Single and paired replacements in a minibinder against an ArnR1-like domain

The target was an ArnR1-like winged helix-turn-helix domain-containing protein, and the sequence used may represent one domain of it. Its binding site combined helical surface with neighbouring loops.

Target sequence: MVSLPLDDIKSHILWKLHIRRIWGGKHTAIENVAKGVQNHLRGDYIEMAKKLIKHGFILSKPTSYGQQISLNPRKMEEIIKLVTEFANKTGKHLI

Starting sequence of the 80-residue minibinder: SLLAFRLRLYKIVRIAIERGADEAGMRAVVRRLKRLYRENKGLFSEQQQRVIRNLLGTMFEMIKQYLREYRERMAAEARQ

Folding the sequences together gives this model.
């Protein structure tokens, strides 16, 4: 198994949220960034999601049931660039 | 290019959100996005056109969510 570079994990998380159209007021649980990810990588995905919140790519809303997240519309251009590059590199669907 | 065109469409939506556009403003944004696609789609392959249409769907969903939040804010302010 070849481990993913940190930039690939970052872009993969953004891509996963983007394909589900999770922007602004639409949210998902932070744990869902690791859905379908190999078990030994799940921690890396959660940690990267936290960094993306810190850097403003992901908005976080605390709730009684945990942390809810969405893509930050104020970073649209940056996110779309990363998602597009990721999709092209990995053969995943462009959205 | 496809990326440049997609970024142009996203920029229109981002600016409208940042400026706090009302419902009329966002309806004008939707019309502008549809017009830009119609006028430019011939520059793109069928596959690229599908990517752009899916992007438009994402942007329309974002506008719908923005307007829902906008209306809720206006209703709350009216109660004060």
């Amino acid at each position: 198994m070849v481990s993913l570079p940190l930039d690939d994990i970052k872009s993969h998380i953004l891509w996963k949220l983007h394909i589900r159209r999770i922007w602004g007021g639409k949210h998902t649980a932070i744990e869902n960034v690791a859905k379908g990810v190999q078990n030994h990588l799940r921690g890396d995905y959660i940690e990267m999601a936290k960094k993306l919140i810190k850097h403003g790519f992901i908005l976080s809303k605390p709730t009684s049931y945990g942390q809810q997240i969405s893509l930050n519309p104020r970073k649209m251009e940056e996110i779309i660039k990363l998602v597009t590059e990721f999709a092209n590199k990995t053969g995943k669907h462009l959205i | 290019s496809l990326l440049a065109f997609r970024l142009r469409l996203y920029k229109i939506v981002r600016i409208a959100i940042e400026r706090g556009a009302d419902e009329a403003g966002m309806r004008a944004v939707v019309r502008r996005l549809k017009r830009l696609y119609r006028e430019n789609k011939g520059l793109f392959s069928e596959q690229q056109q599908r990517v752009i249409r899916n992007l438009l769907g994402t942007m329309f969903e974002m506008i719908k969510q923005y307007l829902r939040e906008y209306r809720e804010r206006m209703a709350a302010e009216a109660r004060q």

The site comprised target H18, M76, E77, I80, K81 and T84 in helices, and R21, W23, G24, G25, K26, P73, R74, L94 and I95 in loops. The binder faced it with helices 1 and 3. Every structure and binding outcome described here was computed, not measured. Each mutant was made from, and compared with, the best design up to that point, termed the baseline.

(1) T58→L replaced a threonine in binder helix 3 that lay against target R21 and hydrogen-bonded to it. Much weaker binding was computed, and the baseline was kept. The mutant could not be placed reliably on the target. Leucine is larger than threonine and has no hydroxyl, so the lost hydrogen bond, the added bulk or both may have been responsible.

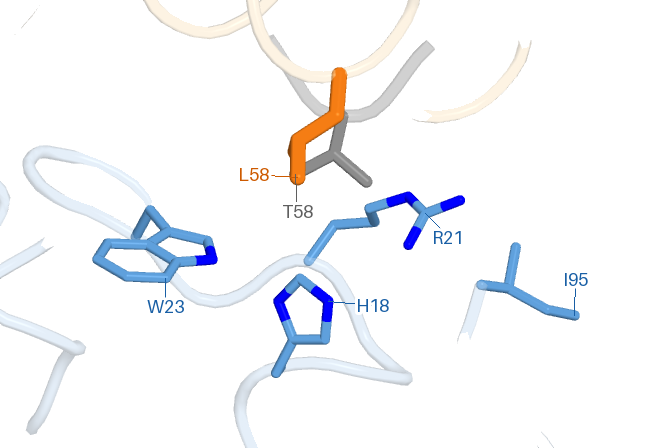
Binder T58→L, with the old side chain in gray, the new one in orange, and target H18, R21, W23 and I95 in blue. Each close-up shows one of several predicted models, with close polar atoms joined by dashes; the description keeps to bonds found in a majority of the models.

(2) L7→Q altered a helix 1 leucine that rested on target E77, I80 and K81. In predicted binding, this was a large step backward, and leucine was retained. No dependable bound structure emerged. Leucine probably suited the nonpolar surface formed by target I80 and the carbon stems of its charged neighbours, where a polar amide would be costly to bury.

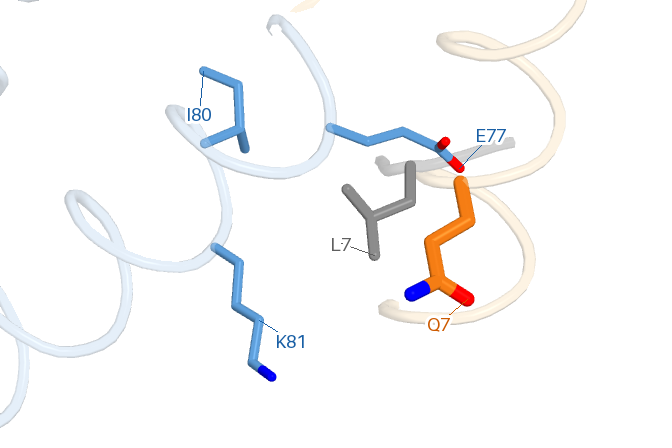
Binder L7→Q beside target E77, I80 and K81.

(3) M62→I changed a helix 3 methionine in contact with target W23 and M76. The prediction favored the mutant, which became the baseline. Isoleucine touched the same residues, and binder K11 gained contact with target E77. A shorter, branched side chain may have filled this hydrophobic patch while giving up less flexibility than methionine.

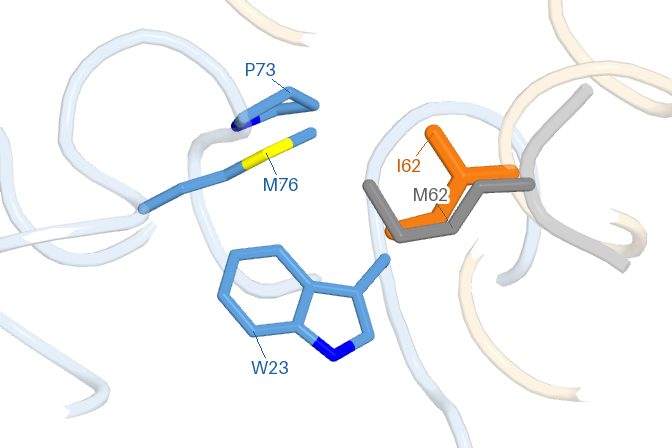
Binder M62→I with target W23, P73 and M76.

(4) E18→F/I62→M replaced a helix 1 glutamate lying against target R74, together with the isoleucine on target W23 and M76. Modelled binding was much weaker, and neither replacement was kept. The complex was too uncertain to assign contacts. Restoring methionine presumably undid the preceding gain, but the share due to phenylalanine could not be separated.

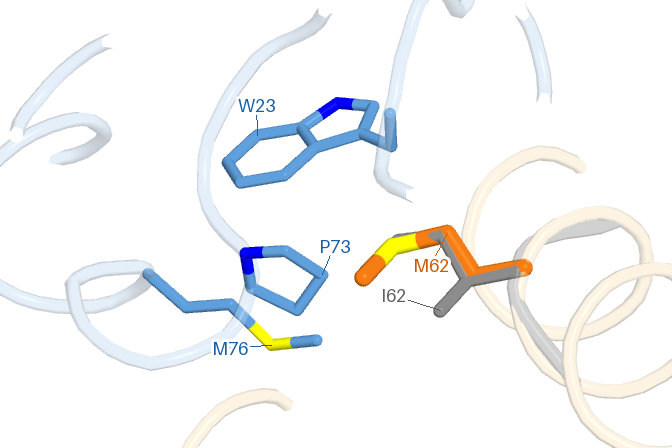
Binder I62→M, with the mutant laid onto the earlier design's pose, near target W23, P73 and M76.

(5) L7→F put an aromatic ring in place of the leucine touching target E77, I80 and K81. Put simply, the binder was expected to stick far less tightly, so leucine stayed. No trustworthy binding arrangement was found. Because phenylalanine is also nonpolar, the result suggested that size and shape mattered here as well as hydrophobicity.

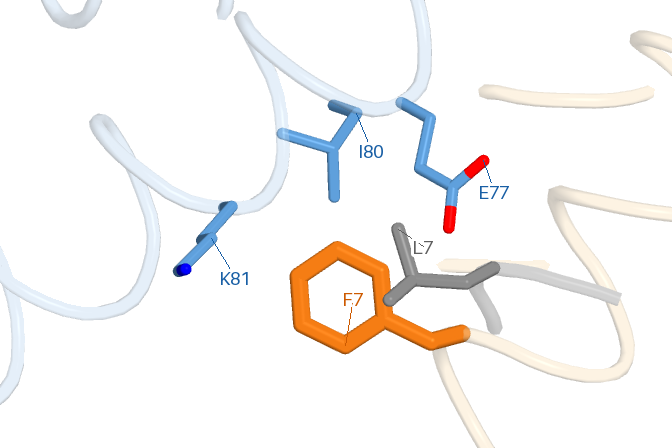
Binder L7→F beside target E77, I80 and K81.

(6) R6→I/Q65→N changed both interface helices. In the baseline, binder R6 hydrogen-bonded to target T84 and touched L94, while binder Q65 lay against target G25. The pair was predicted to enhance affinity and was carried forward. Binder I6 only grazed target I80, whereas N65 hydrogen-bonded to the backbone of target W23. Binder R14, L55 and T58 gained contact with target M76, I95 and W23, respectively, and binder L7 lost contact with target I80. The shorter amide may have been better placed to meet the loop backbone, although neither replacement was tested alone.

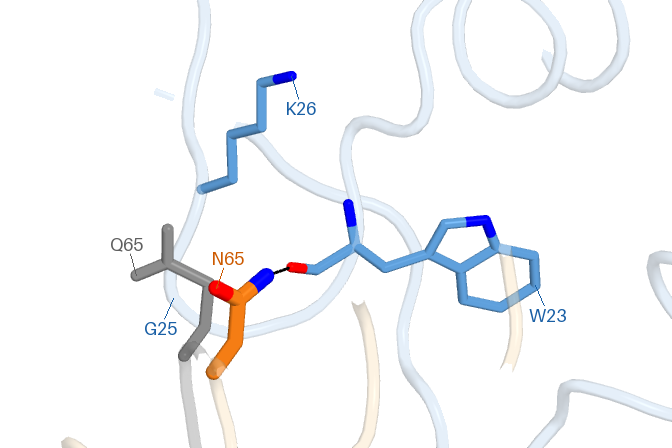
Binder Q65→N with target W23, G25 and K26.

(7) R14→W/N54→V exchanged polar residues for hydrophobic ones. Binder R14, in helix 1, lay across target R74, M76 and E77 and formed a salt bridge with E77. Binder N54, in helix 3, touched target I95 and hydrogen-bonded through its backbone to target R21. Far weaker binding was computed, and the baseline stood. The mutant had no reliable placement. Loss of the salt bridge was a plausible cause, but the bulky tryptophan or the valine, which is less suited to a helix than most nonpolar residues, could also have contributed.

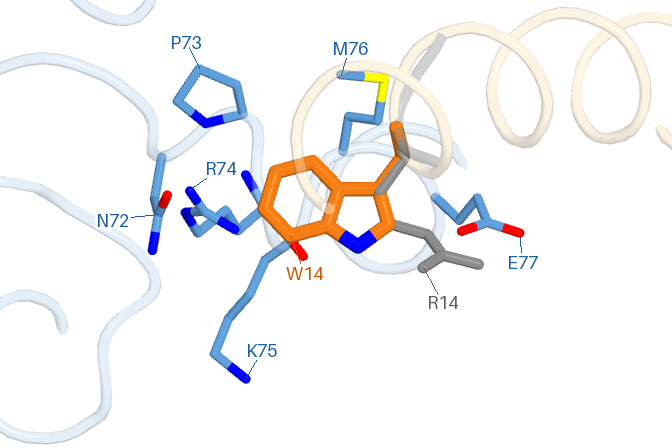
Binder R14→W, with the mutant laid onto the earlier design's pose, near target N72 through E77.

(8) L3→M replaced a leucine near the start of helix 1 that touched target T84. In predicted binding it was neither a gain nor a loss, and it was not adopted. Methionine kept that contact, binder E69 came to touch target G25, and binder L55 parted from target I95. Either nonpolar side chain apparently served at this end of the interface.

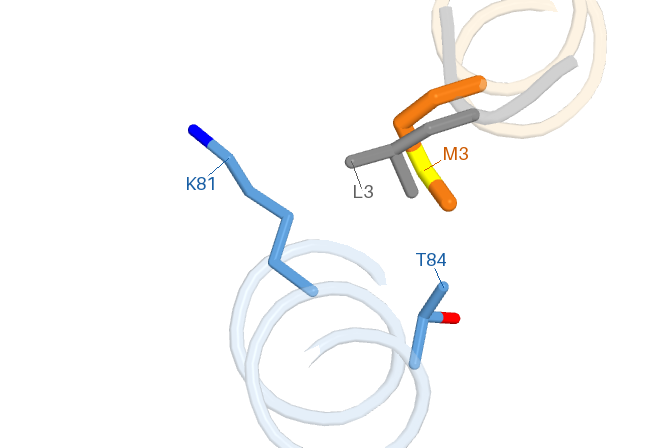
Binder L3→M with target K81 and T84.

(9) V13→P introduced proline into helix 1, where valine contacted target M76. The prediction showed essentially no difference, and valine remained. Proline also touched target M76, and binder I6 settled against target I80. Proline usually disrupts helices, but its small nonpolar ring may have stood in for valine in the model.

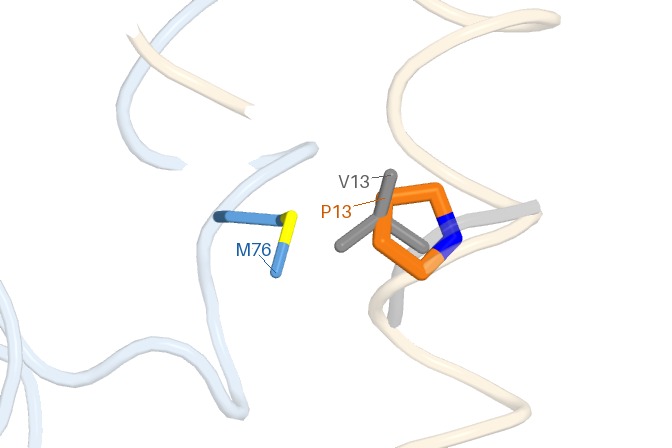
Binder V13→P next to target M76.

(10) I17→V/E18→P altered adjacent helix 1 residues. Binder I17 only brushed target P73, R74 and M76, and binder E18 had marginal contact with target R74. Binding was predicted to be much weaker, and the pair was discarded. No credible complex was obtained, and such slight contacts did not explain the loss. Proline may have distorted the helix here, unlike at position 13, although an effect of valine could not be excluded.

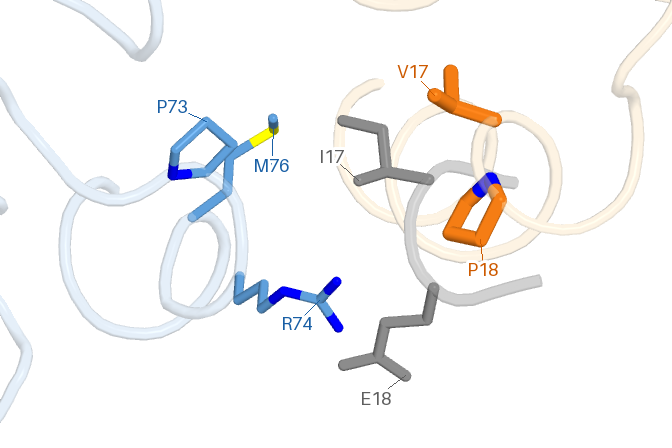
Binder I17→V/E18→P with target P73, R74 and M76.

(11) L55→H replaced a helix 3 leucine resting on target L94 and I95. The mutant was expected to hold the target more tightly and became the baseline. Histidine contacted target I80 and L94. Binder L7 regained target I80, binder N54 added a hydrogen bond to target R21, and binder T58 reached target H18. The flat, partly polar ring may have seated both helices better, since no hydrogen bond from histidine itself to the target was seen.

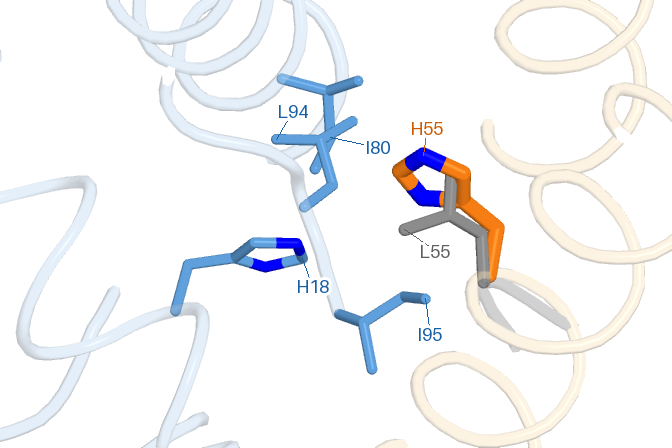
Binder L55→H among target H18, I80, L94 and I95.

(12) E69→T shortened a helix 3 glutamate that touched target G25 and hydrogen-bonded to its backbone. The replacement was predicted to preserve affinity, and the baseline was unchanged. Threonine made no persistent contact with the target, which suggested that the glutamate's interactions contributed little, perhaps because water competes well at the edge of an interface.

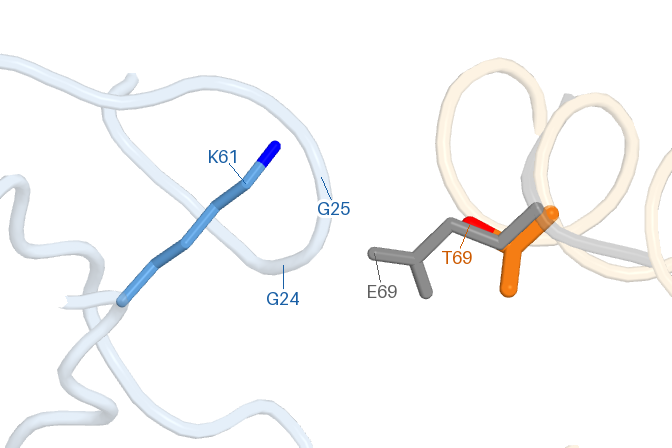
Binder E69→T with target G24, G25 and K61.

(13) E18→S replaced the helix 1 glutamate lying against target R74. Computed binding was essentially unaltered, and glutamate was kept. Serine hydrogen-bonded to the same arginine, possibly compensating for the lost packing. A negative charge therefore seemed unnecessary here, and its removal alone was unlikely to explain mutants 4 and 10.

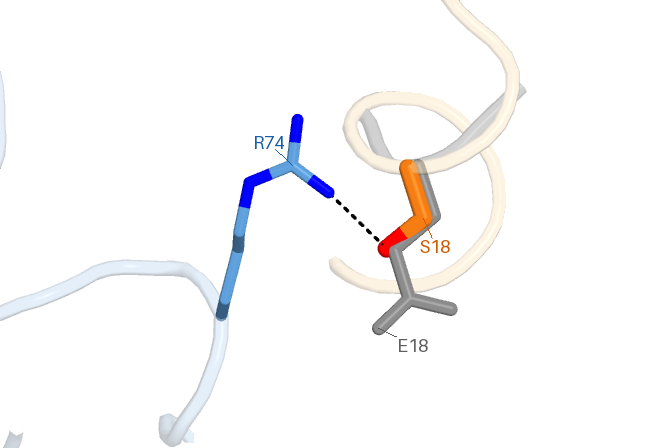
Binder E18→S next to target R74.

(14) T58→L recurred in a baseline where threonine touched target H18 and W23 and hydrogen-bonded to R21. Predicted binding took a step backward, and threonine was retained. Leucine lay against target R21 and W23 without the hydrogen bond. Binder N54 lost a hydrogen bond to target R21, binder N65 lost its bond to the target W23 backbone, and binder E61 switched its salt bridge from target K26 to R21. Together with mutant 1, this suggested that the small hydroxyl-bearing residue supported a wider polar network.

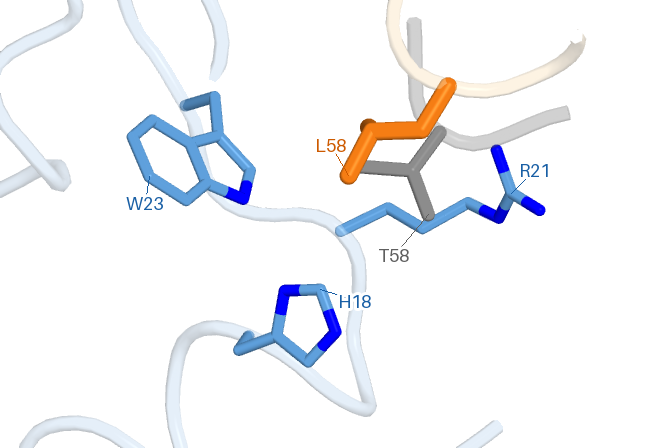
Binder T58→L with target H18, R21 and W23.

(15) L7→F also recurred, with leucine again resting on target E77, I80 and K81. The prediction went against the mutant, and it was dropped. Phenylalanine reached the same residues, but binder L3 lost target T84 and binder K11 lost target E77. A backbone hydrogen bond to target R21 shifted from binder N54 to G57. The larger ring probably displaced its neighbours, in keeping with the steeper loss in mutant 5.

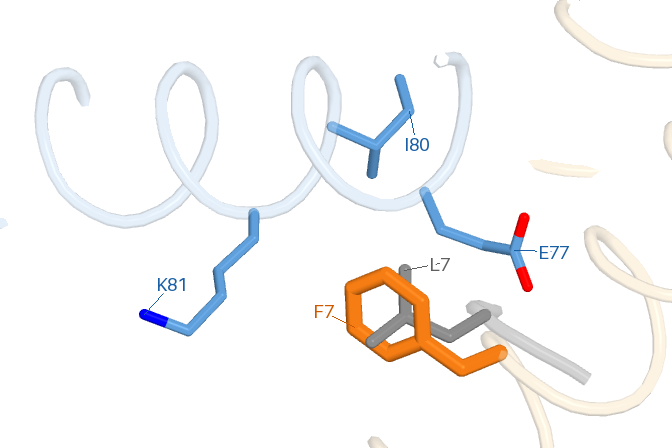
Binder L7→F with target E77, I80 and K81.

(16) R68→K exchanged a helix 3 arginine that only skimmed target G25 and K26. Modelled binding was about the same, and arginine stayed. Lysine had no lasting contact with the target, and binder E69 no longer packed against target G25. The position appeared too peripheral for this conservative replacement to matter.

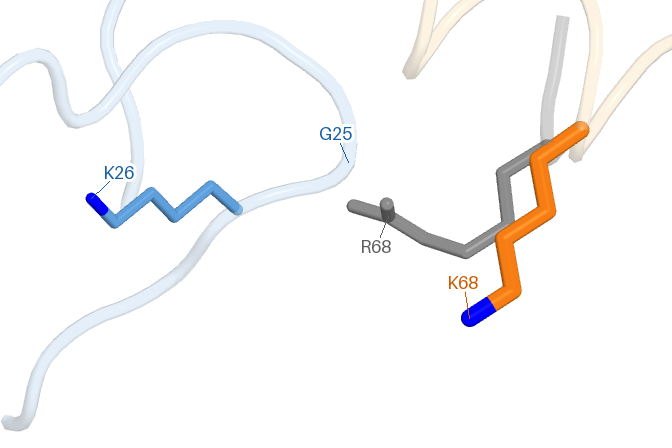
Binder R68→K near target G25 and K26.

(17) G57→E added an acidic side chain in helix 3, where glycine scarcely met target R21. The binder was expected to stick much as before, and the replacement was not kept. Glutamate likewise only grazed the arginine, and binder N54 lost its backbone hydrogen bond to it. No salt bridge formed, which may explain why a nearby opposite charge brought no benefit.

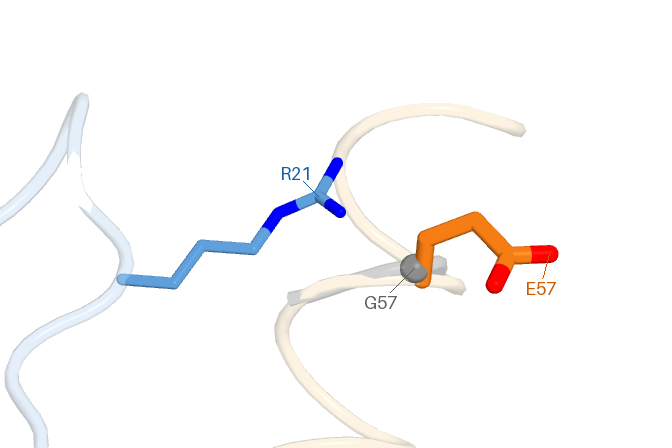
Binder G57→E near target R21.

(18) R68→P placed proline at the helix 3 position that lightly touched target G25 and K26. Affinity was predicted to be maintained, and the baseline was retained. Proline made no stable target contact, and packing was lost between binder L7 and target K81 and between binder E69 and target G25. As with lysine, the result implied that the interface depended little on this arginine.

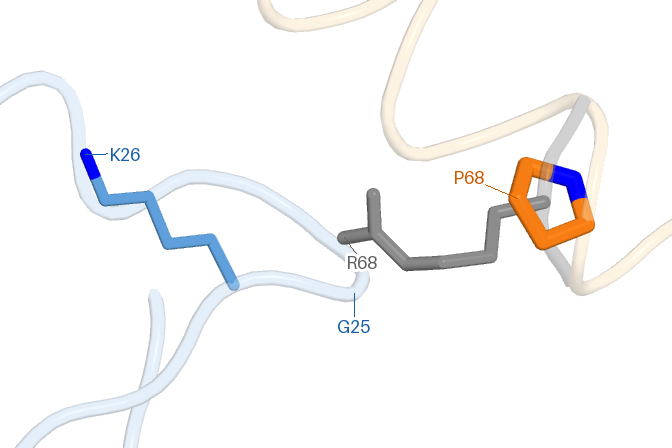
Binder R68→P near target G25 and K26.

The best design overall was mutant 11, which carried R6→I/L55→H/M62→I/Q65→N relative to the start. Its predicted binding was far better than that of the starting design, and its interface was modelled with confidence.

Final sequence: SLLAFILRLYKIVRIAIERGADEAGMRAVVRRLKRLYRENKGLFSEQQQRVIRNHLGTMFEIIKNYLREYRERMAAEARQ

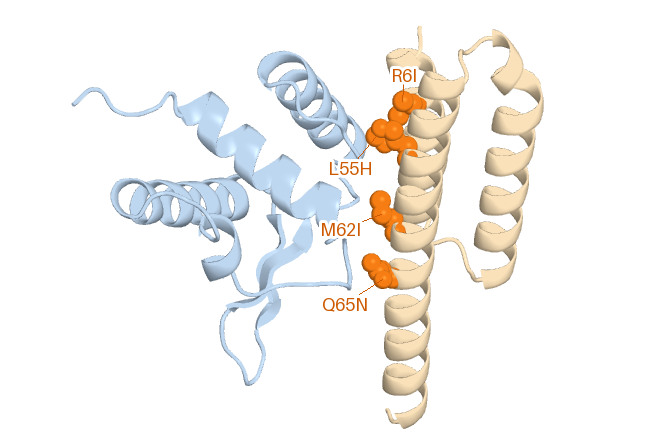
The whole final complex, with the target in pale blue, the binder in pale orange, and side chains that differ from the start as orange spheres.

On binder helix 1, the predictions favored a largely nonpolar face against the target helix bearing M76 and I80. Position 7 called for a medium-sized aliphatic side chain, with leucine preferred to both glutamine and phenylalanine. Binder Y10, which was never varied, covered target M76 and I80, while a small nonpolar residue at position 13 adjoined M76. Binder R14 supplied a salt bridge to target E77, although its contribution was not isolated.

On helix 3, the predictions favored histidine at position 55 against target I80 and L94, threonine at 58 to hydrogen-bond with target R21, and isoleucine at 62 against target W23 and M76. Binder asparagines at 54 and 65 added hydrogen bonds to target R21 and the W23 backbone, with N65 favored in combination with I6. Binder positions 3, 13, 57, 68 and 69 tolerated the replacements tried without gaining from them, as did position 18 with serine. The predictions argued against glutamine or phenylalanine at position 7, leucine at 58, and the pairs E18→F/I62→M, R14→W/N54→V and I17→V/E18→P.